Reshaping a minibinder against a RES domain protein

A lysine jutting from a helix, with a phenylalanine right beside it, marks this site on a RES domain-containing protein from Microbacteriaceae. All structures and binding effects here were computed, and none was measured in a lab.

Target: MAGEGLPVSREPGTVWRVGYAPNPWEWTDWKFANTDGRFDGRWDDPAGQYRTLYVAESAIACFIEVLAKFRPDPRVAEGLGEIESDDVDEIAFPTLSPGSVSTDWIENRRIGSATLRGAYVQVTHAAAVASLRPDWVSPARRLGVTEFDTSALKDSGSRALTQAISRYLYETTVESQPAYSGVEFASRHGDDLRLWAIFEYPNHALVSPELADITDEPLTAAHPALQEAMTLFQLTWVDQ

Starting binder: SLYEEFKAAVKRYNELQDELRELFEEYGLDIEDEEIREIAKAIAKELFRVNYRVHLLDIQMGDPDNFDV

Backbone model:
């Protein structure tokens, strides 16, 4: 029996996504895959044969996920304030100081919500970790992770383990049908942030059938959740 | 690929920040040693260029799956 002992959340409800126009809810176009044909997301297929779509429980969780890469090191930012600006300001090339985000980043992005349906393995749940550990602790050790626990599932440096688990769950069937629609997991940026990775099964359309009631709108700098995420990461807008 | 260039740029951004952090931790935030301060300025210059490149690549990718999961 596939999935015995795995906690499953069903019919998650309202989810949020920020992404590029025209339709942020489509599976990522294969042209964006790496040269080996694979995507690099935590729950993406290590064989490059199916896609995933990431959604979040709230608008601010979306912005945390997409802005985290721009985070400044606070100690570095403080020290840069003490460096004479004449040498740095003399750079003839376009530059951005750490913590500055170009207002161009907002252009062509949309923010929206949908109703998410389906069954999602709660992979960062204690019961999931316990159920998976017997088969996955040895693969984890071969990848340089000392133990199979939630820190292994949130590791920022190694996604090979979680990608392998993703494929195992993707291939799990009950009565010859996919057992799961995807995974539900806690963000590595905060345990209070709930995310889902939605699996693309054969014959799915450009937008997952698990998404209903889709609405989205152009993103603006005035969006309150965007402003909150910018403050959280100590980011500021600069006009380019 | 554009995505591979983006990931490399993000990695470089973080490496340069680590280098500067090490200098500030060793010499203080207001570096008095002129030779070390010139090294810090050179790293900062490259950091600013790489951070701009990260932003350019992020915009150019147009990748709808941009969550940093």
């Amino acid at each position: 029996m596939a999935g015995e002992g795995l906690p499953v959340s069903r019919e998650p409800g309202t989810v949020w996504r920020v992404g590029y126009a025209p339709n942020p809810w489509e599976w990522t176009d294969w042209k964006f895959a790496n040269t080996d044909g694979r995507f690099d997301g935590r729950w993406d297929d290590p064989a490059g044969q199916y896609r995933t779509l990431y959604v979040a429980e709230s608008a601010i969780a979306c912005f945390i996920e997409v802005l985290a890469k721009f985070r400044p090191d606070p100690r570095v930012a403080e020290g840069l304030g003490e460096i004479e600006s004449d040498d740095v300001d003399e750079i003839a090339f376009p530059t951005l100081s750490p913590g500055s985000v170009s207002t161009d980043w907002i252009e062509n992005r949309r923010i929206g919500s949908a109703t998410l349906r389906g069954a999602y393995v709660q992979v960062t749940h204690a019961a999931a970790v316990a159920s998976l550990r017997p088969d996955w602790v040895s693969p984890a050790r071969r990848l340089g992770v000392t133990e199979f626990d939630t820190s292994a599932l949130k590791d920022s440096g190694s996604r090979a383990l979680t990608q392998a688990i993703s494929r195992y769950l993707y291939e799990t069937t009950v009565e010859s049908q996919p057992a799961y629609s995807g995974v539900e997991f806690a963000s590595r940026h905060g345990d209070d942030l709930r995310l889902w990775a939605i699996f693309e099964y054969p014959n799915h359309a450009l937008v997952s059938p698990e998404l209903a009631d889709i609405t989205d709108e152009p993103l603006t700098a005035a969006h309150p959740a965007l402003q909150e995420a910018m403050t959280l990461f100590q980011l500021t807008w600069v006009d380019q | 690929s554009l995505y591979e260039e983006f990931k490399a740029a993000v990695k470089r951004y973080n490496e340069l920040q680590d280098e500067l952090r090490e200098l500030f931790e060793e010499y203080g935030l207001d570096i008095e040693d002129e030779e070390i301060r010139e090294i810090a300025k050179a790293i900062a210059k490259e950091l600013f260029r790489v951070n701009y490149r990260v932003h350019l690549l992020d915009i150019q990718m147009g990748d709808p799956d941009n969550f940093d999961v």

The 69-residue binder laid two helices and a tail against the target. That lysine, target K69, formed a salt bridge with binder D58, while target F70 met the second helix. Each variant was built from the incumbent, the best design so far, and compared with it. All substitutions were in the binder.

1. S1L, K7R, R21D and H55F on the binder: predicted binding sharply down vs. the incumbent. F55 still touched target F70 and L96 but lacked histidine's hydrogen bond to the S100 backbone, so this spot may prefer a polar group. R7 kept the salt bridge to target D40, while position 21 switched partners from target D73 to R75.

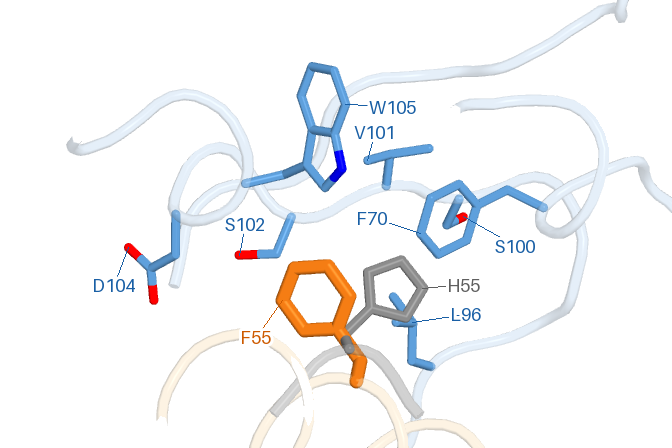
H55F near target F70, L96 and S100, with the old side chain gray, the new one orange and target residues blue. Throughout, dashed lines are the polar contacts of just the one model drawn; a bond that most other predictions lack is treated as absent in the text.

2. L20N, I59L, D63E and V69A greatly weakened predicted binding. A69 kept target Y54 and F185 but lost valine's contact with G41. N20 put a polar amide against hydrophobic target V76, and L59 lost target W105. Poorer burial may have contributed, but no substitution was isolated.

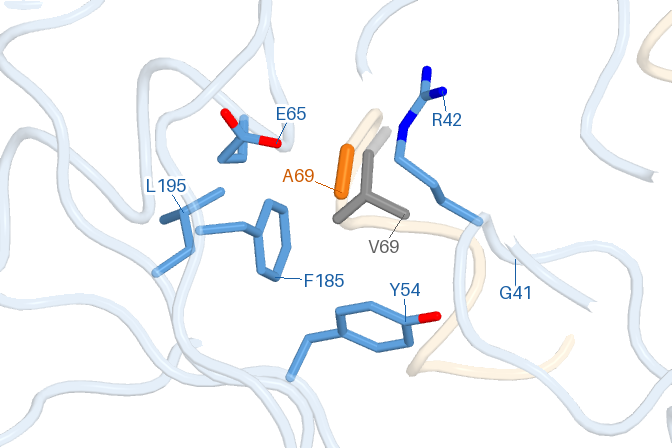
V69A among target G41, R42, Y54 and F185.

3. Basically, F48M, N51S and V69L pushed predicted binding upward. M48 touched less of the target than phenylalanine had, yet kept the backbone hydrogen bond to target L96, and S51 nestled against that same leucine. L69 left target Y54 and F185 for K69. Which change helped was unclear, but all three carried forward.

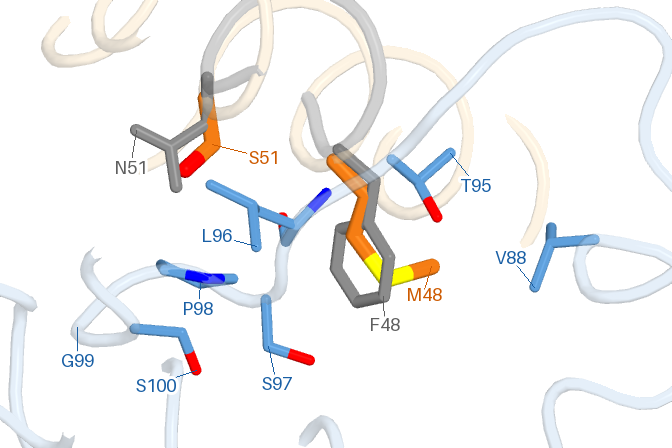
F48M and N51S along target T95, L96, S97 and P98.

4. M48F, S51Y and H55N on the binder: predicted binding flat vs. the incumbent. Y51 spread over target F70 and P98 and hydrogen-bonded to the G99 and S100 backbones. F48 lost the backbone bond to target L96, and N55 lost target V101. Gains and losses may have cancelled.

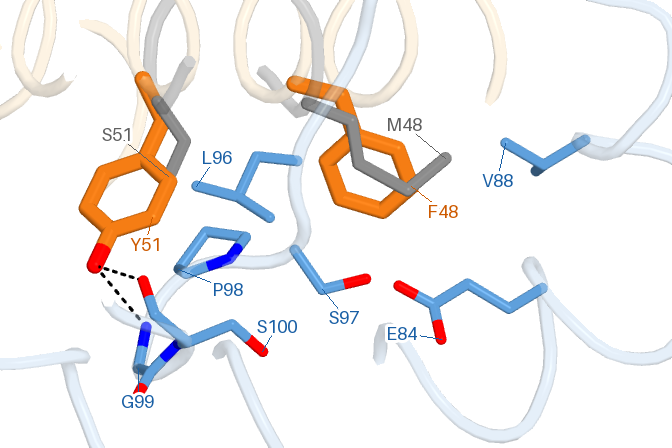
M48F and S51Y beside target L96, P98 and S100.

5. D30E, S51K, N66L and F67Y weakened predicted binding. F67 had filled a largely hydrophobic target pocket. Tyrosine added a hydrogen bond to the target V18 backbone but lost V55, A56 and L195, suggesting that its hydroxyl fitted poorly. K51 gained contact with target F70, while binder Y13 lost it.

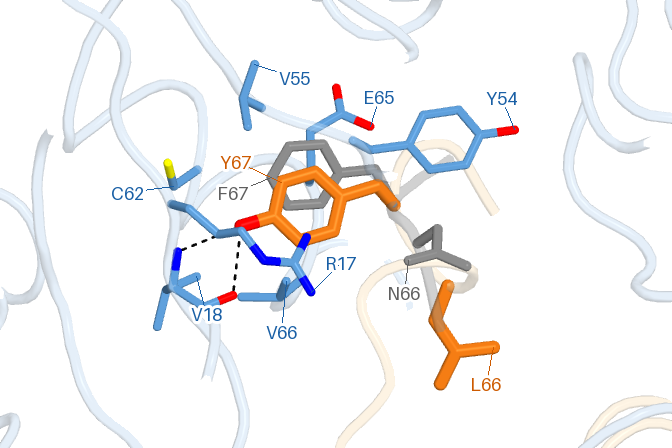
F67Y and N66L near target V18, Y54, C62 and V66.

6. Basically, Y52H moved predicted binding nowhere. Histidine lay against target P94, T95 and L96 just as tyrosine had, so a smaller, more polar ring apparently covered this loop well enough.

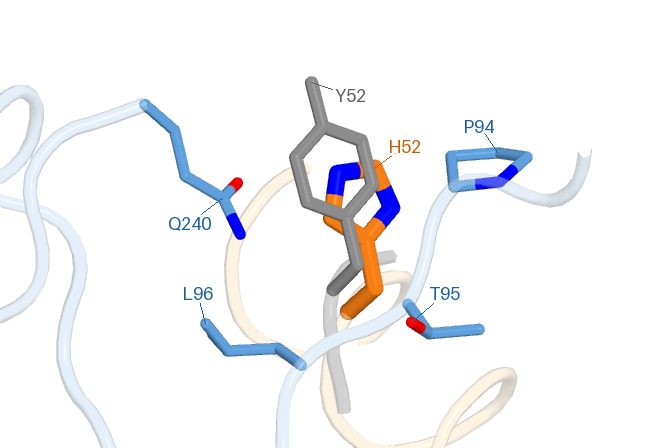
Y52H against target P94, T95 and L96.

7. S1H, K7R, L47Q and D58L on the binder: predicted binding far down vs. the incumbent. D58 had formed salt bridges with target K69 and R109 and a hydrogen bond with W105. Leucine kept only contact with target F70. Taking a carboxylate from between two positive charges was the likeliest cost, though binder Y13 also lost hydrogen bonds.

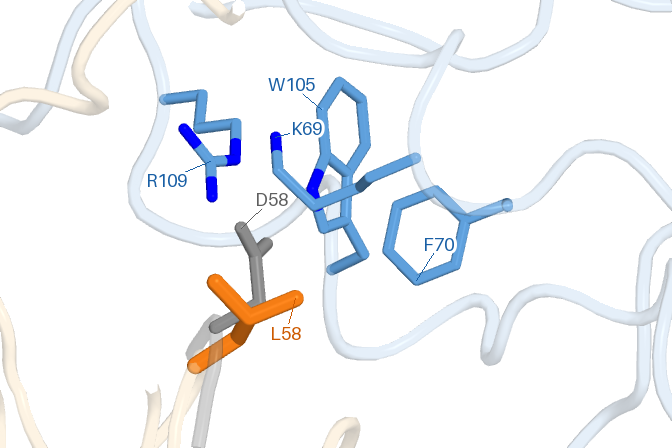
D58L among target K69, F70, W105 and R109.

8. M48K, N66D and L69V had no clear effect on predicted binding. D66 gained salt bridges to target K69 and R109, and V69 returned to target Y54 and F185, while binder D68 lost its bridge to target R42. K48 kept the bond to target L96, which needs only backbone atoms.

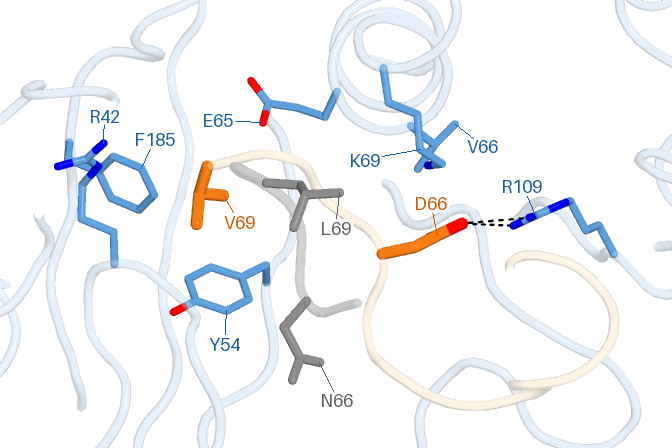
L69V and N66D near target Y54, K69, R109 and F185, with the old binder laid onto the new pose.

9. Basically, H55N alone pushed predicted binding upward. In the incumbent, histidine had simply rested against target F70, L96 and V101. Asparagine kept L96 and hydrogen-bonded to the target backbone at S100 and S102, so a compact amide seemed to suit these exposed groups. Its companions in variant 4 may have masked the benefit. N55 carried forward.

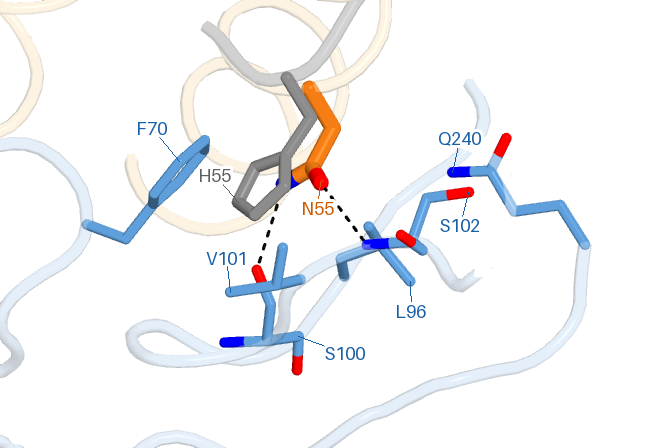
H55N beside target L96, S100 and S102.

10. K45N, L47Y and I59H on the binder: predicted binding steeply down vs. the incumbent. Y47 left target P98 for V76 and L80, and H59 added a hydrogen bond to the target D104 backbone. Binder Y13 lost its bonds to target F70 and R71, so the new rings may have unsettled the first helix.

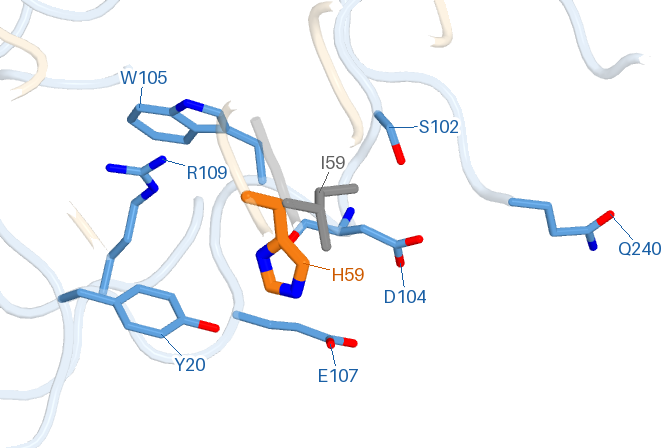
I59H near target D104, W105 and E107.

11. Y13V, K45F and D68S severely weakened predicted binding. Y13 had touched target F70 and P98 and hydrogen-bonded to the F70, R71 and G99 backbones, all beyond valine's reach. S68 gave up the salt bridge to target R188 and several backbone bonds. Either loss could have outweighed F45's new contact with target I91.

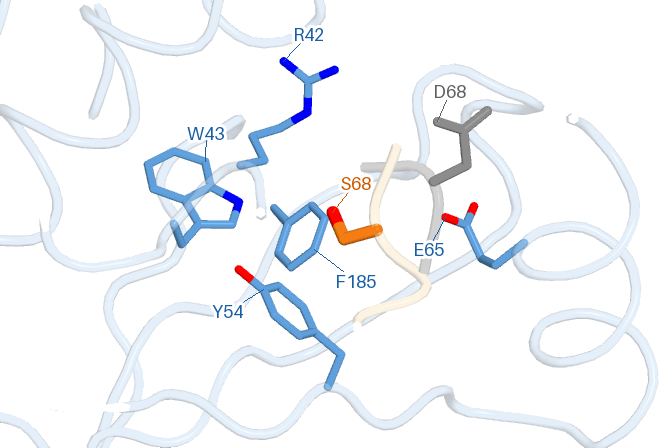
D68S near target R42, Y54 and E65, with the old binder laid onto the new pose.

12. Basically, F6L, R49Q, P64M and N66D pushed predicted binding upward. M64 reached target F32, where proline had made no steady contact. D66 hydrogen-bonded to target Y20 and paired with K69 and R109. L6 stayed against target K69, while Q49 only grazed target F93. N66D had also appeared in a flat variant, so it could not simply take the credit. All four carried forward.

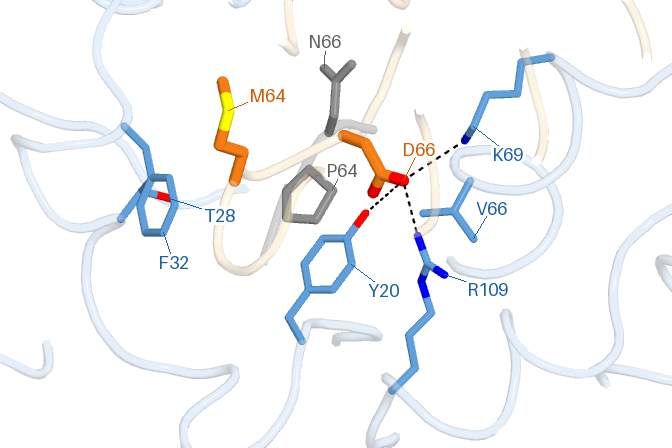
N66D and P64M near target Y20, F32, K69 and R109.

13. D66F on the binder: predicted binding flat vs. the incumbent. Phenylalanine traded the salt bridges to target K69 and R109 and the bond to Y20 for contact with G41. Those polar links were evidently dispensable, perhaps because binder D58 already served both charges.

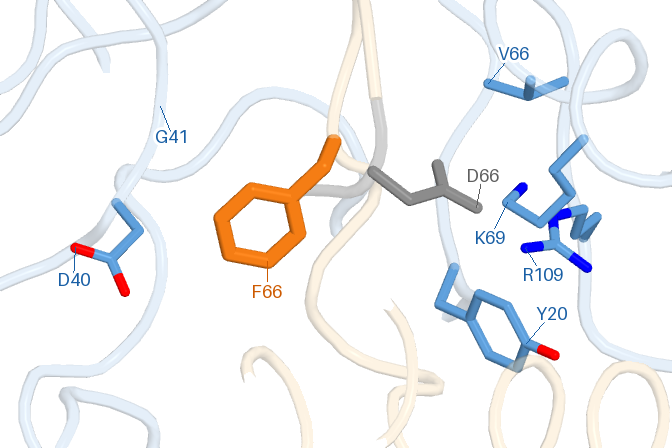
D66F near target Y20, G41, K69 and R109.

14. E4M, L47D, N55M and I59V drastically weakened predicted binding. The complex could not be modelled reliably, so there were no new contacts to explain the drop. On chemistry alone, methionine could not replace asparagine's side-chain bonds to target S100 and S102, and D47 put a charge where leucine had covered target P98.

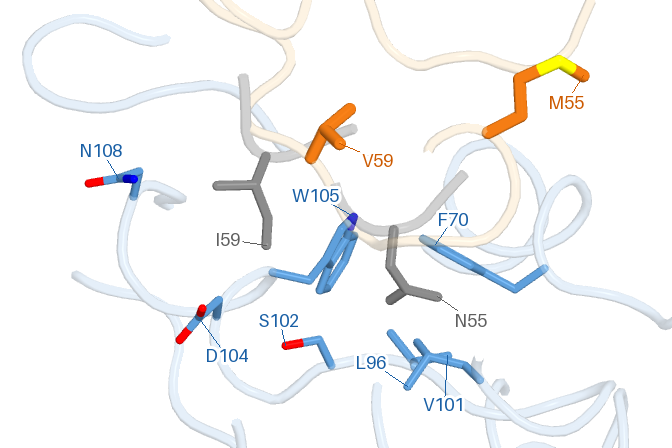
I59V and N55M near target F70, L96, S102 and D104.

15. Basically, K7L, S51I and Y52V left predicted binding where it was. L7 dropped the salt bridge to target D40. I51 lost serine's hydrogen bonds to the target backbone, and V52 lost target P94. Both still touched target L96, which may have been enough.

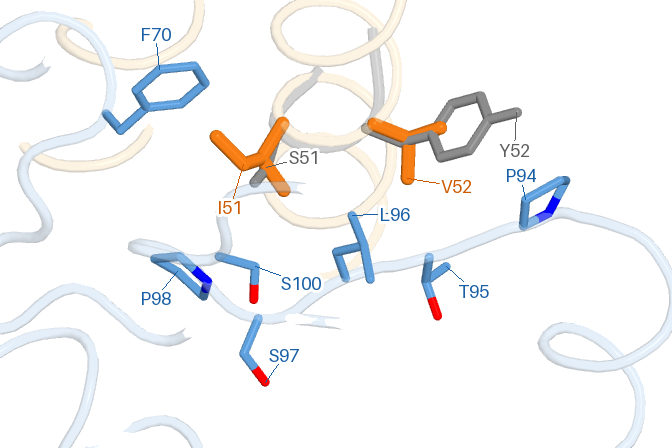
Y52V and S51I along target P94, T95 and L96.

16. Y3L, F24L and D30E on the binder: predicted binding level with the incumbent. L3 still met target D40, and E30 remained near the like-charged target E82. L24 only brushed the helix that phenylalanine had contacted at target V76, G79 and I83, but binder L20 and A44 picked up I83, possibly compensating.

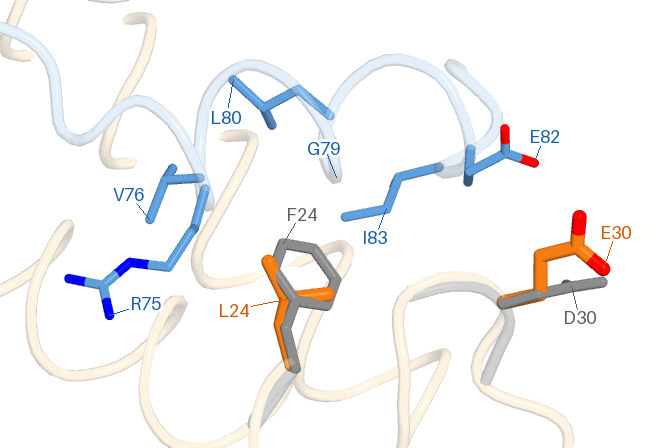
F24L and D30E beside target V76, G79, E82 and I83.

17. D63Y had no appreciable effect on predicted binding. Tyrosine touched target F32 as aspartate had, and added a backbone-mediated hydrogen bond with target T28. This position seemed indifferent to charge and bulk.

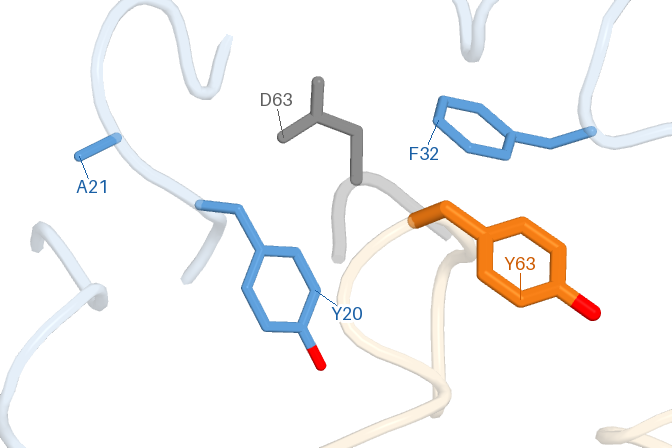
D63Y near target Y20, A21 and F32.

18. Basically, E4I, Q17E and L69F pushed predicted binding downward. I4 and F69 kept their contacts with target N34 and K69, respectively. E17 lost the hydrogen bond to the target R71 backbone and brought a negative charge beside target D73, a plausible penalty. Binder Y13 also came away from target F70.

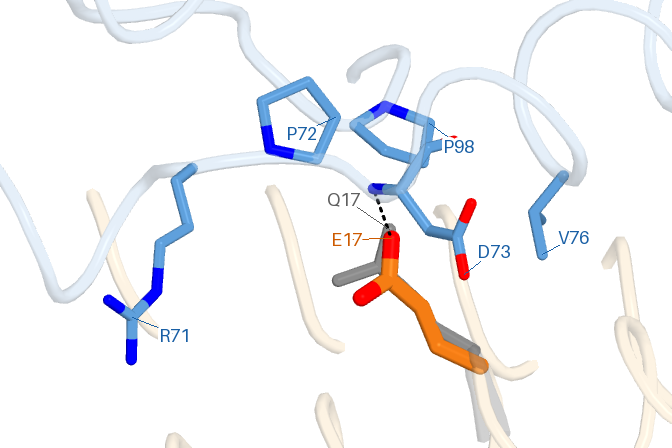
Q17E beside target R71, P72 and D73.

Variant 12 was the overall best, with a confidently modelled interface and far better predicted binding than the start. It carried F6L, F48M, R49Q, N51S, H55N, P64M, N66D and V69L.

Final binder: SLYEELKAAVKRYNELQDELRELFEEYGLDIEDEEIREIAKAIAKELMQVSYRVNLLDIQMGDMDDFDL

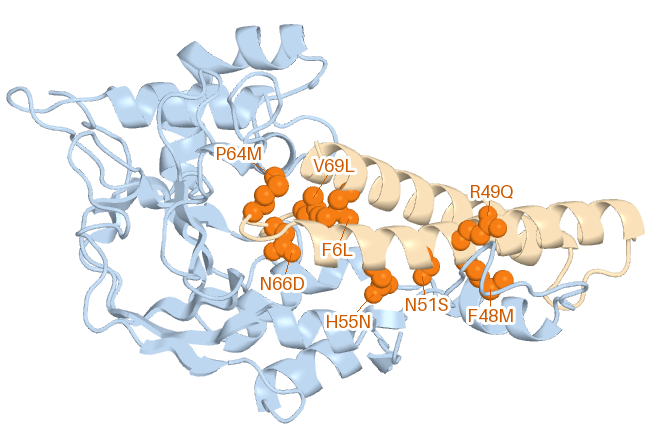
The final complex, with the target pale blue, the binder pale orange and side chains that differ from the start as orange spheres.

For this target, the predictions favor a small amide at binder position 55, bonding to the backbone at target S100 and S102. That was the only gain traced to a single substitution. With less certainty, since these were changed in groups, they favor an acid at 58 for target K69 and R109, and another at 68 for target R42 and R188. They also favor tyrosine at 13 and neutral glutamine at 17 along target F70 to D73, and phenylalanine at 67 in the pocket by target Y54 and V66. Leucine at 47 and isoleucine at 59 are worth keeping too, as every variant that replaced either fared far worse.

Binder positions 48, 51 and 52 accepted varied side chains along target L96, and 63 and 66 tolerated aromatic rings. The predictions argue against hydrophobic residues at 55 or 58, an acid at 17, a hydroxyl on the ring at 67, and shrinking Y13 or D68.